Reading the interface between a minibinder and a phosphoesterase

The surface we are looking at today is a patch of loops on a phosphoesterase from an Acidobacteriota bacterium. It mixes charged, polar and hydrophobic side chains, and an 83-residue helical minibinder lies across it.

Here is the target: MRVGLVSDLHGHFDPLLPKVLRGVEGIVLAGDTIDESLLGRLREIAPLYAVRGNNDHSPGLLALPEFLELDVAGVRILVAHDRKDRRLPAAIARSRTNLLVVGHSHQPLLAKEGKLLIVNPGSAGPRRFRLPRTAGTMTLVRGRSPRVSLWDLDRDARYPLALSRREVAIGP

And here is the starting binder: SKAERVARRLLKKVKKKMEKLGKKYRGNQKKLQKELDKLYEEFMKYVKKYAKKHNMSELEALSEEIDKAFIDLAFDVEDKYSQ

The predicted pose of the binder on its target:
């Protein structure tokens, strides 16, 4: 099953999205959509599975769940906007999540923590800082690890995505 | 390392500036984002100049990590002051 991955649209529907999402059987949207009319535009492409982000305040967006559980081809998926949400560890444990899909940071990510695979498709919205603009797809097959592919919306080309284990954190 | 300690100090100082911007422009996300974009350009230039002035090649080598840390802090501030 091919599933679209988008996040952090911030009111922008990139003209490359129909190309990137062509032929997907569903779309996961990891929050910060901002303009609820974009939900309808994504639904024209495929069934939409969306969560609310921190900047989603209109009535249609407030109606979205903050966490969404999916089971696709035996892959237990949890969708949430912010990887640092304090409620996530309990939600992951309760749902026995195999795959966590997040947004918020606008940073494309494929990471593994124990048996948990973590994916952030990056932002398909306007560029923030030096971050790329991306969207993508994942392929879910029973008994196989999820395969994730991202597209660079500025270059109109594949975004190099490598599995990472841990980042060095520097902060105050 | 010395470079890491300097990076943390600079990030702590800029976080204080971000918080002030968040308070000043609470609820005005467009203006807050515009000001954080300005601060980003100023801060990254400052870090580069600081590394060069003090002959700290290790600090310059941390540029990507410092960049990621700034961006993470900026989004946290945007969330905190979104309303």
């Amino acid at each position: 099953m091919r599933v679209g991955l988008v996040s952090d649209l911030h009111g922008h529907f990139d003209p490359l999205l129909p190309k990137v999402l062509r032929g997907v059987e569903g779309i996961v949207l990891a929050g910060d959509t901002i303009d609820e009319s974009l939900l309808g535009r994504l639904r024209e492409i495929a069934p939409l599975y969306a969560v609310r982000g921190n900047n989603d305040h209109s009535p249609g967006l407030l109606a979205l769940p903050e966490f969404l559980e999916l089971d696709v081809a035996g892959v237990r998926i949890l969708v949430a906007h912010d990887r640092k949400d304090r409620r996530l560890p309990a939600a992951i444990a309760r749902s026995r999540t195999n795959l966590l899909v997040v947004g918020h940071s606008h940073q494309p990510l494929l990471a593994k923590e124990g048996k948990l695979l973590i994916v952030n498709p990056g932002s398909a919205g306007p560029r923030r800082f030096r971050l790329p603009r991306t969207a993508g797809t994942m392929t879910l097959v029973r008994g196989r690890s999820p395969r994730v592919s991202l597209w660079d919306l500025d270059r109109d080309a594949r975004y190099p995505l490598a599995l990472s284990r841990r980042e060095v954190a520097i902060g105050p | 390392s010395k470079a890491e300690r300097v990076a943390r100090r600079l990030l702590k100082k800029v976080k204080k500036k971000m918080e002030k911007l968040g308070k000043k422009y609470r609820g005005n996300q467009k203006k807050l984002q515009k000001e954080l974009d300005k601060l980003y350009e100023e801060f990254m230039k400052y870090v580069k100049k600081y590394a060069k002035k003090h002959n700290m090649s290790e600090l310059e080598a941390l540029s990507e990590e410092i960049d990621k840390a700034f961006i993470d802090l900026a989004f946290d501030v945007e969330d905190k002051y979104s309303q």

Every structure and outcome here is a computer prediction, with binding judged from a modelled interface and never measured.

At the start, the binder's second and third helices meet the target loop from Arg128 to Leu131. The third also reaches target Asn54, Lys84 and His104 to His106, and joins the first helix against the target's tail, at Ile170 and Pro172. At each step we mutate the binder and compare it with the parent, the best design so far.

Step 1. K12R is predicted to be neutral. In the first helix, arginine rests against target Pro172 just as lysine does, and binder Leu11 picks up target Gly171. Either long, positive side chain seems to serve. We keep the starting design.

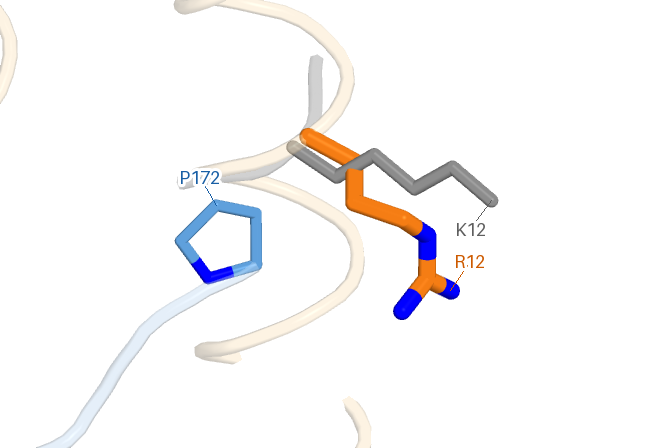
K12R beside target Pro172, with the old side chain gray, the new one orange and the target's residues blue. Only one of the repeated predictions is pictured each time, with dashes for its possible hydrogen bonds; the description keeps to bonds found in a majority of the models.

Step 2. K68W + I71Y + D76S ranks far worse. In the parent's third helix, Lys68 grazes target Gln107 and Arg130, Ile71 lies against target Phe129 and Leu131, and Asp76 forms a salt bridge with target Lys84. The variant cannot be placed reliably, so we have no new contacts to read. Added bulk or the missing charge could be responsible.

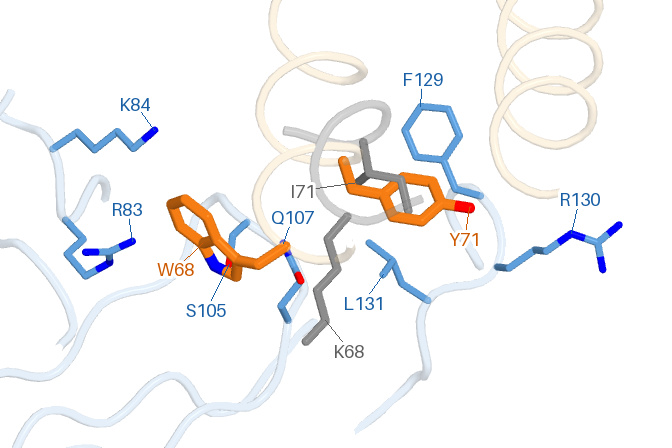
I71Y and K68W near target Gln107, Phe129, Arg130 and Leu131.

Step 3. I71M has a neutral predicted effect. Methionine covers target Phe129 and Leu131 as isoleucine does, which suggests that this spot does not need a branched side chain. The parent stays.

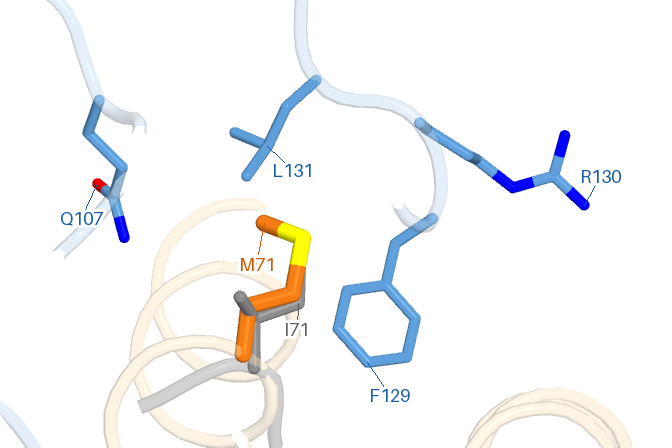
I71M with target Phe129 and Leu131.

Step 4. K12R + K15L + L36N is predicted to be deleterious. Binder positions 12 and 15 let go of target Pro172, while Asn36, in the second helix, is as marginal a contact as the leucine it replaces. The binder shifts, bringing its Met44 against target Arg130 but pulling its Leu11, Leu62 and Glu65 off target Ile170. Since K12R alone is neutral, I suspect the other mutations.

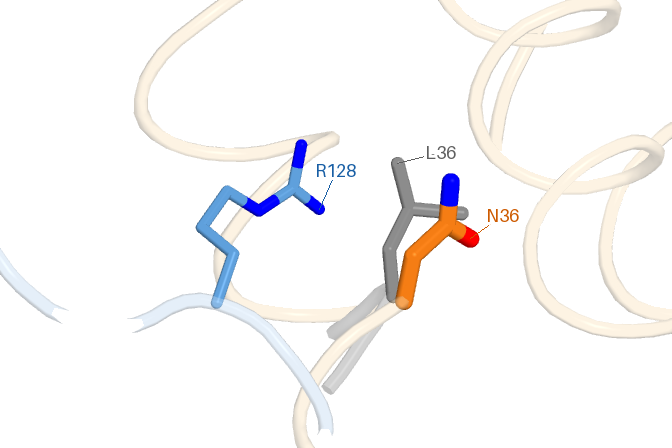
L36N near target Arg128.

Step 5. L11N + F75W ranks about level with the parent. Phe75, in the third helix, nestles among target Ser105, His106, Arg128, Phe129 and Leu131. Tryptophan gives up Leu131 but adds a hydrogen bond to the Ser105 backbone. Binder Asn11 loses leucine's contact with target Ile170, and the binder slides away from the tail. Gains and losses may cancel, and neither mutation is kept.

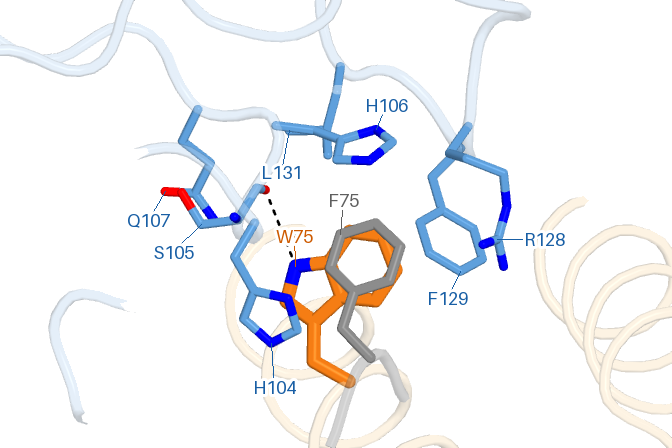
F75W among target Ser105, His106, Arg128, Phe129 and Leu131.

Step 6. L11F + L62E + F75Y is predicted to be neutral. Binder positions 11 and 62 both leave target Ile170 as the pose moves. Tyr75 sits against target His104, Ser105 and Phe129, and makes hydrogen bonds to Arg128 and the Ser105 backbone. Apparently this site accepts several aromatic rings. We still have our original parent.

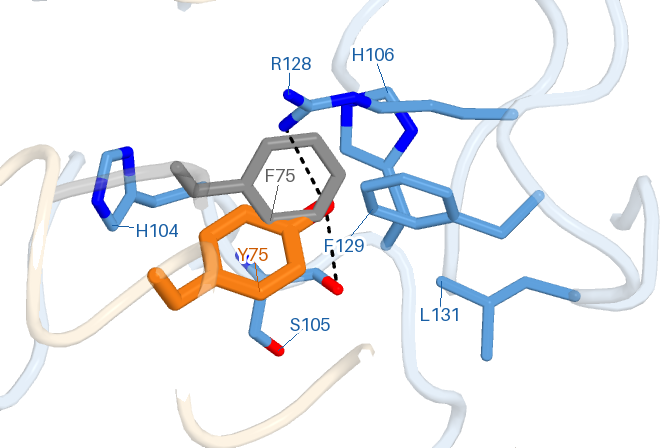
F75Y with target His104, Ser105, Arg128 and Phe129.

Step 7. D37E is predicted to be beneficial. Asp37, in the second helix, forms a salt bridge with target Arg128. Glutamate preserves it, and also leans on target Phe129 and hydrogen-bonds to its backbone. The extra methylene probably lets the same charge reach further along the loop. This becomes the parent.

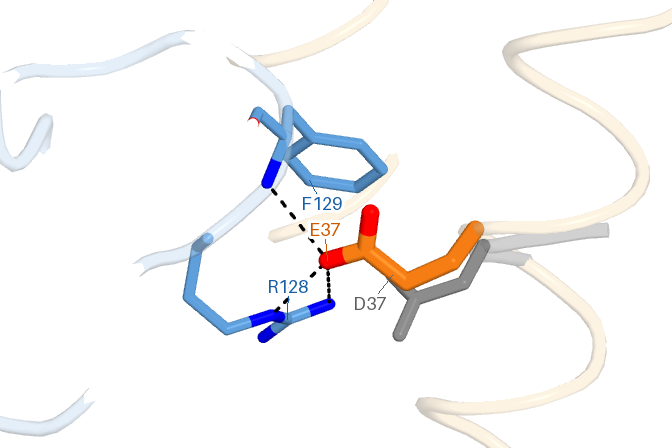
D37E with target Arg128 and Phe129.

Step 8. Y40V + I71V ranks far worse. Both valines still touch target Phe129, but position 40, in the second helix, loses target Arg130, and position 71 loses target Leu131. The salt bridge from binder Glu41 to Arg130 goes too, along with contacts to the tail. Valine may simply be too short, though we cannot say which mutation costs more.

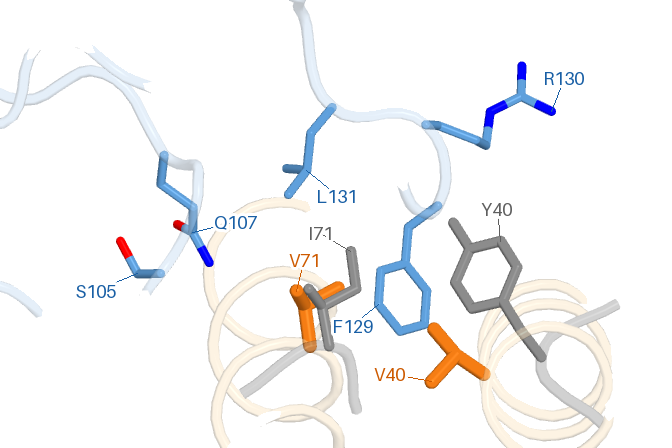
I71V and Y40V beside target Phe129, Arg130 and Leu131.

Step 9. K12R + D72E + D79S has a positive predicted effect. Binder Arg12 has no stable contact here, and position 72 trades a glancing touch of target Lys84 for one of Gln107. Near the end of the third helix, Ser79 rests against target Asn54, giving up aspartate's hydrogen bonds to Asn54 and His104. These contacts do not explain the gain. One possibility is relief of repulsion, since Asp79 lies near target Asp82 in the starting model. All three mutations go forward.

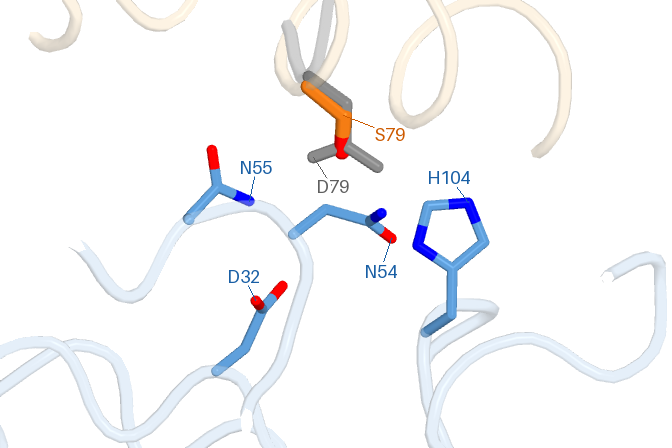
D79S near target Asn54, Asn55 and His104.

Step 10. Y40L + K68I is predicted to be strongly deleterious. In this parent, Tyr40 lies along target Phe129 and Arg130 and hydrogen-bonds to the arginine; leucine retains only Phe129. Binder Ile68 merely skims target Gln107, where lysine makes full contact. The pose moves, and binder Glu37 loses its hydrogen bond to the loop. Notice that both losses of Tyr40 accompany a large drop, although neither is tested alone.

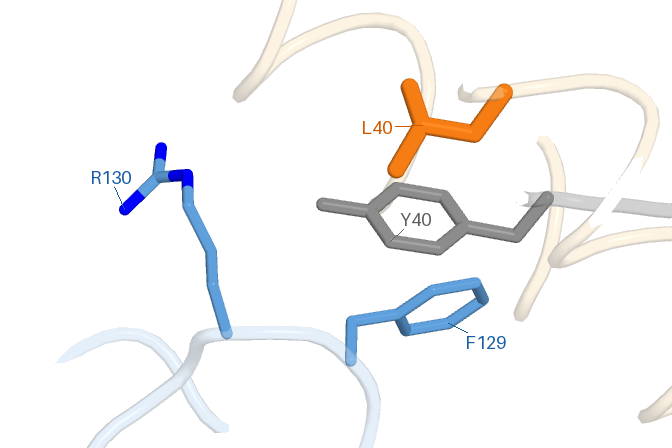
Y40L beside target Phe129 and Arg130.

Step 11. E4I leaves the ranking essentially unchanged. Near the start of the first helix, glutamate brushes target Val168, and isoleucine brushes target Ile170. The position is probably too peripheral for a hydrophobic side chain to bury much surface. The parent stands.

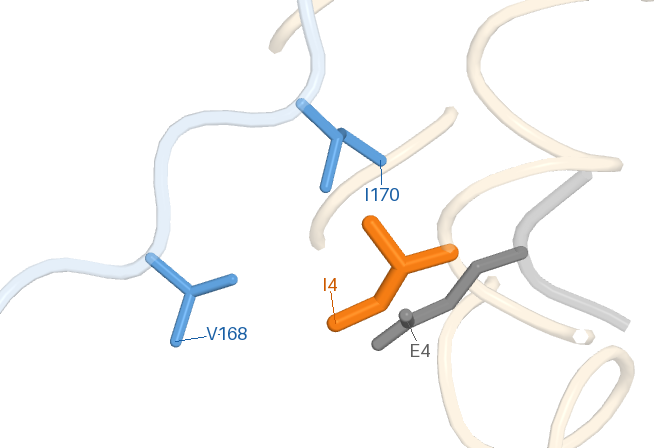
E4I near target Val168 and Ile170.

Step 12. E65Q + I71S ranks better. In the third helix, Gln65 keeps glutamate's contact with target Ile170, and Ser71, small as it is, still touches target Phe129 and Leu131. Binder Phe75 now reaches target His104, while binder Glu72 comes near the like-charged target Asp82. Perhaps serine lets the helix settle closer, or an uncharged residue suits Ile170; we cannot separate the two. Either way, shortness at 71 seems an unlikely explanation for step 8, which points toward Tyr40. This is our new parent.

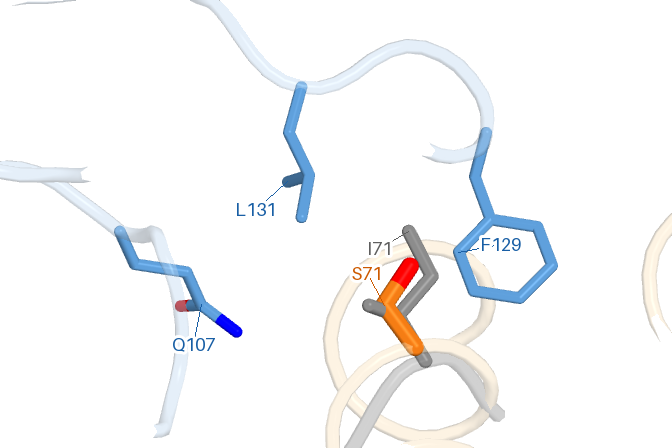
I71S with target Gln107, Phe129 and Leu131.

Step 13. E78V has a strongly negative predicted effect. Glu78, in the third helix, forms a salt bridge with target Arg128. Valine cannot, and the model no longer finds a dependable placement for the binder. With just one mutation in play, we can infer that this charge pair is an anchor.

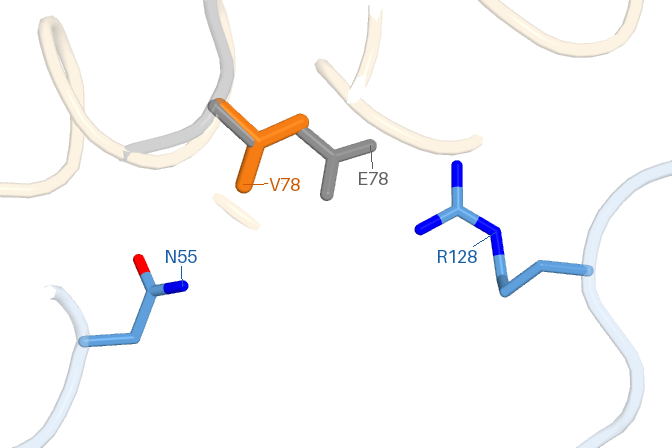
E78V laid onto the parent's pose, with target Asn55 and Arg128.

Step 14. E78D ranks far worse. Aspartate keeps the charge yet loses the bridge to target Arg128, and only grazes target Asn54 and Asn55. Binder Gln33 also leaves Arg128, and binder Glu37 drops its hydrogen bond to the Phe129 backbone. So position 78 appears to need reach as well as charge, echoing position 37.

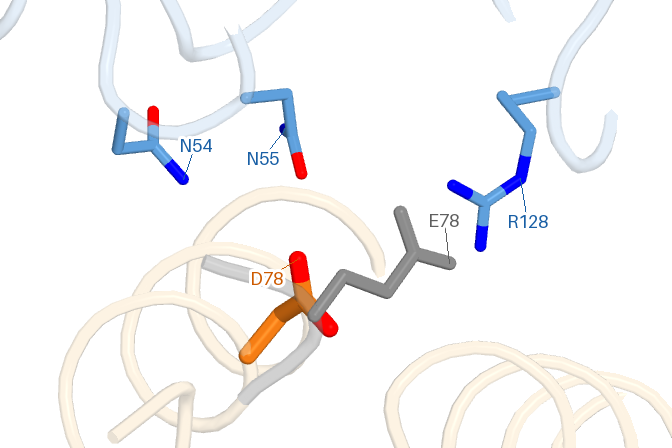
E78D near target Asn54, Asn55 and Arg128.

Step 15. L11A + S71E + E72Q is predicted to be strongly deleterious. Binder Ala11 falls away from target Ile170. Binder Glu71 keeps serine's neighbors and adds a hydrogen bond to the target Arg130 backbone. The parent's Glu72 bridges to target Lys84 and touches Ser105, and glutamine does neither. The binder shifts and makes new contacts with Arg130, but these evidently do not make up for the losses.

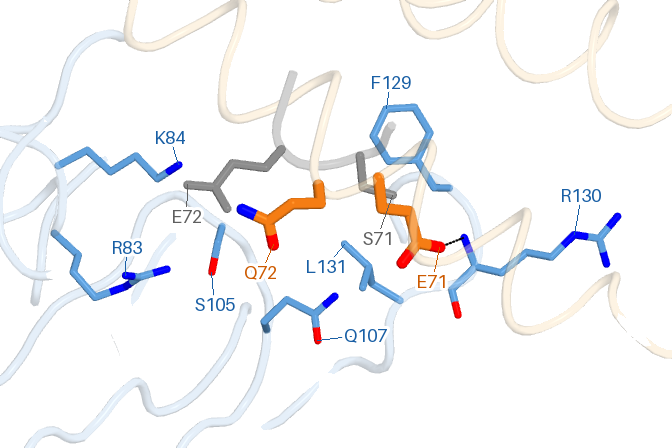
S71E and E72Q with target Lys84, Ser105, Phe129, Arg130 and Leu131.

Step 16. A69L + Q83G ranks worse. In the third helix, Leu69 presses against target Ile170, which alanine hardly reaches, but binder Leu11 and Arg12 come off the tail. At the binder's very end, glycine gives up glutamine's contact with target His57. Crowding at the tail or that lost contact could account for the drop.

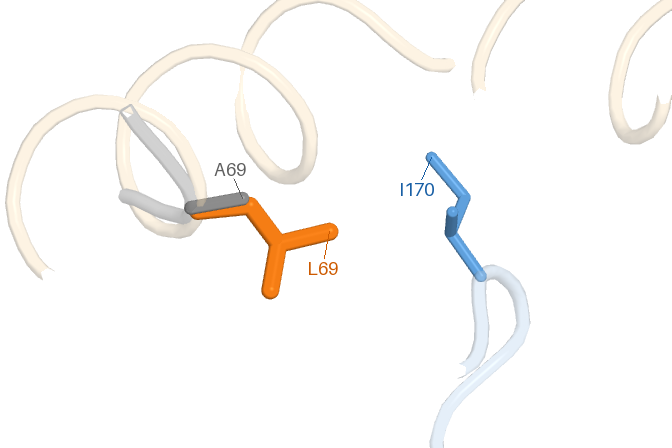
A69L beside target Ile170.

Step 17. R8H + E72Q has a strongly negative predicted effect. Arg8, in the first helix, lies across target Ile170 and Gly171, where histidine makes only faint contact. Binder Gln72 still touches target Ser105 but has no charge to pair with target Lys84. As in step 15, losing that bridge seems to outweigh escaping target Asp82, though another mutation again clouds the reading.

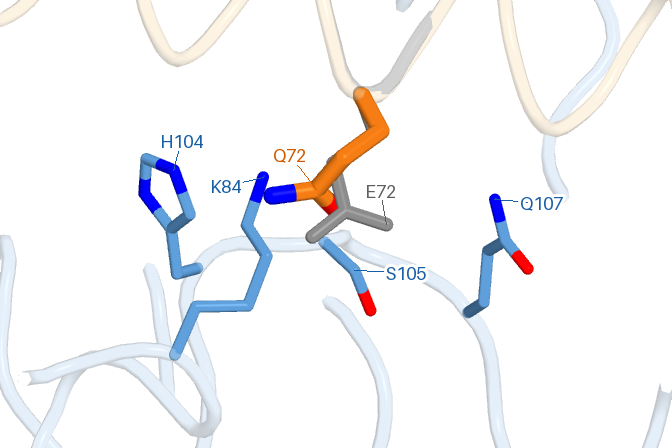
E72Q with target Lys84, His104, Ser105 and Gln107.

Step 18. R12K + E72D is predicted to be deleterious. Both mutations restore starting residues. Binder Lys12 holds target Pro172 as arginine does. Binder Asp72, however, misses target Lys84 and only skims Ser105 and Gln107, while binder Phe75 loses target His104. Given the neutral swap in step 1, the shorter acid is the likelier cause.

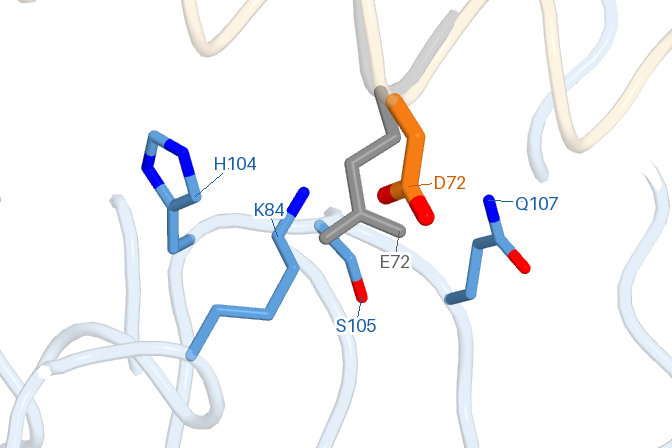
E72D with target Lys84, His104, Ser105 and Gln107.

That leaves the design from step 12 as the best overall. It carries K12R + D37E + E65Q + I71S + D72E + D79S, ranks far better than the start in predicted binding, and has a confidently modelled interface.

Here is its sequence: SKAERVARRLLRKVKKKMEKLGKKYRGNQKKLQKELEKLYEEFMKYVKKYAKKHNMSELEALSEQIDKAFSELAFDVESKYSQ

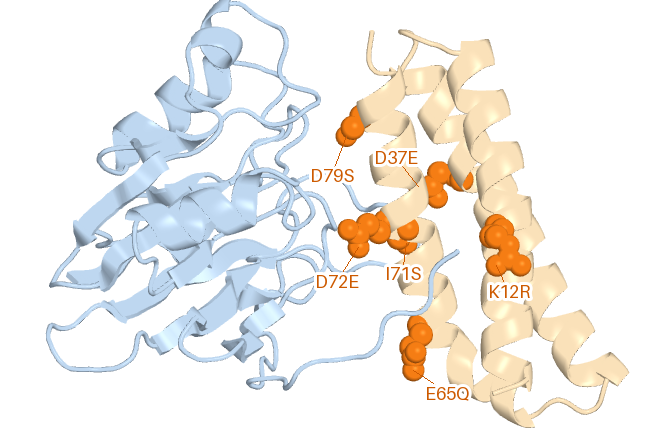
The final complex, with the target pale blue, the binder pale orange and the side chains that differ from the start as orange spheres.

So what does this target want? The predictions favor long acidic side chains facing its positive residues: binder Glu37 and Glu78 at target Arg128 and, less directly shown, Glu72 at target Lys84. Binder Asp76 also pairs with Lys84, and Glu41 with target Arg130.

Around target Phe129, they favor tyrosine at binder position 40 and an aromatic ring at 75, where phenylalanine also reaches target His104 to His106. Position 71 accepts isoleucine, methionine or serine. The uncharged Gln65 and Ser79 belong to the best design, though neither is tested alone. The target's tail, held in part by binder Arg8, Leu11 and Arg12, looks more negotiable, since some variants let go of it with no net predicted cost.

Above all, the predictions argue against shortening or neutralizing the glutamates that reach Arg128 and Lys84, and against exchanging Tyr40 for a smaller aliphatic residue. On this surface, the charge has to match, and the side chain apparently has to be long enough to deliver it.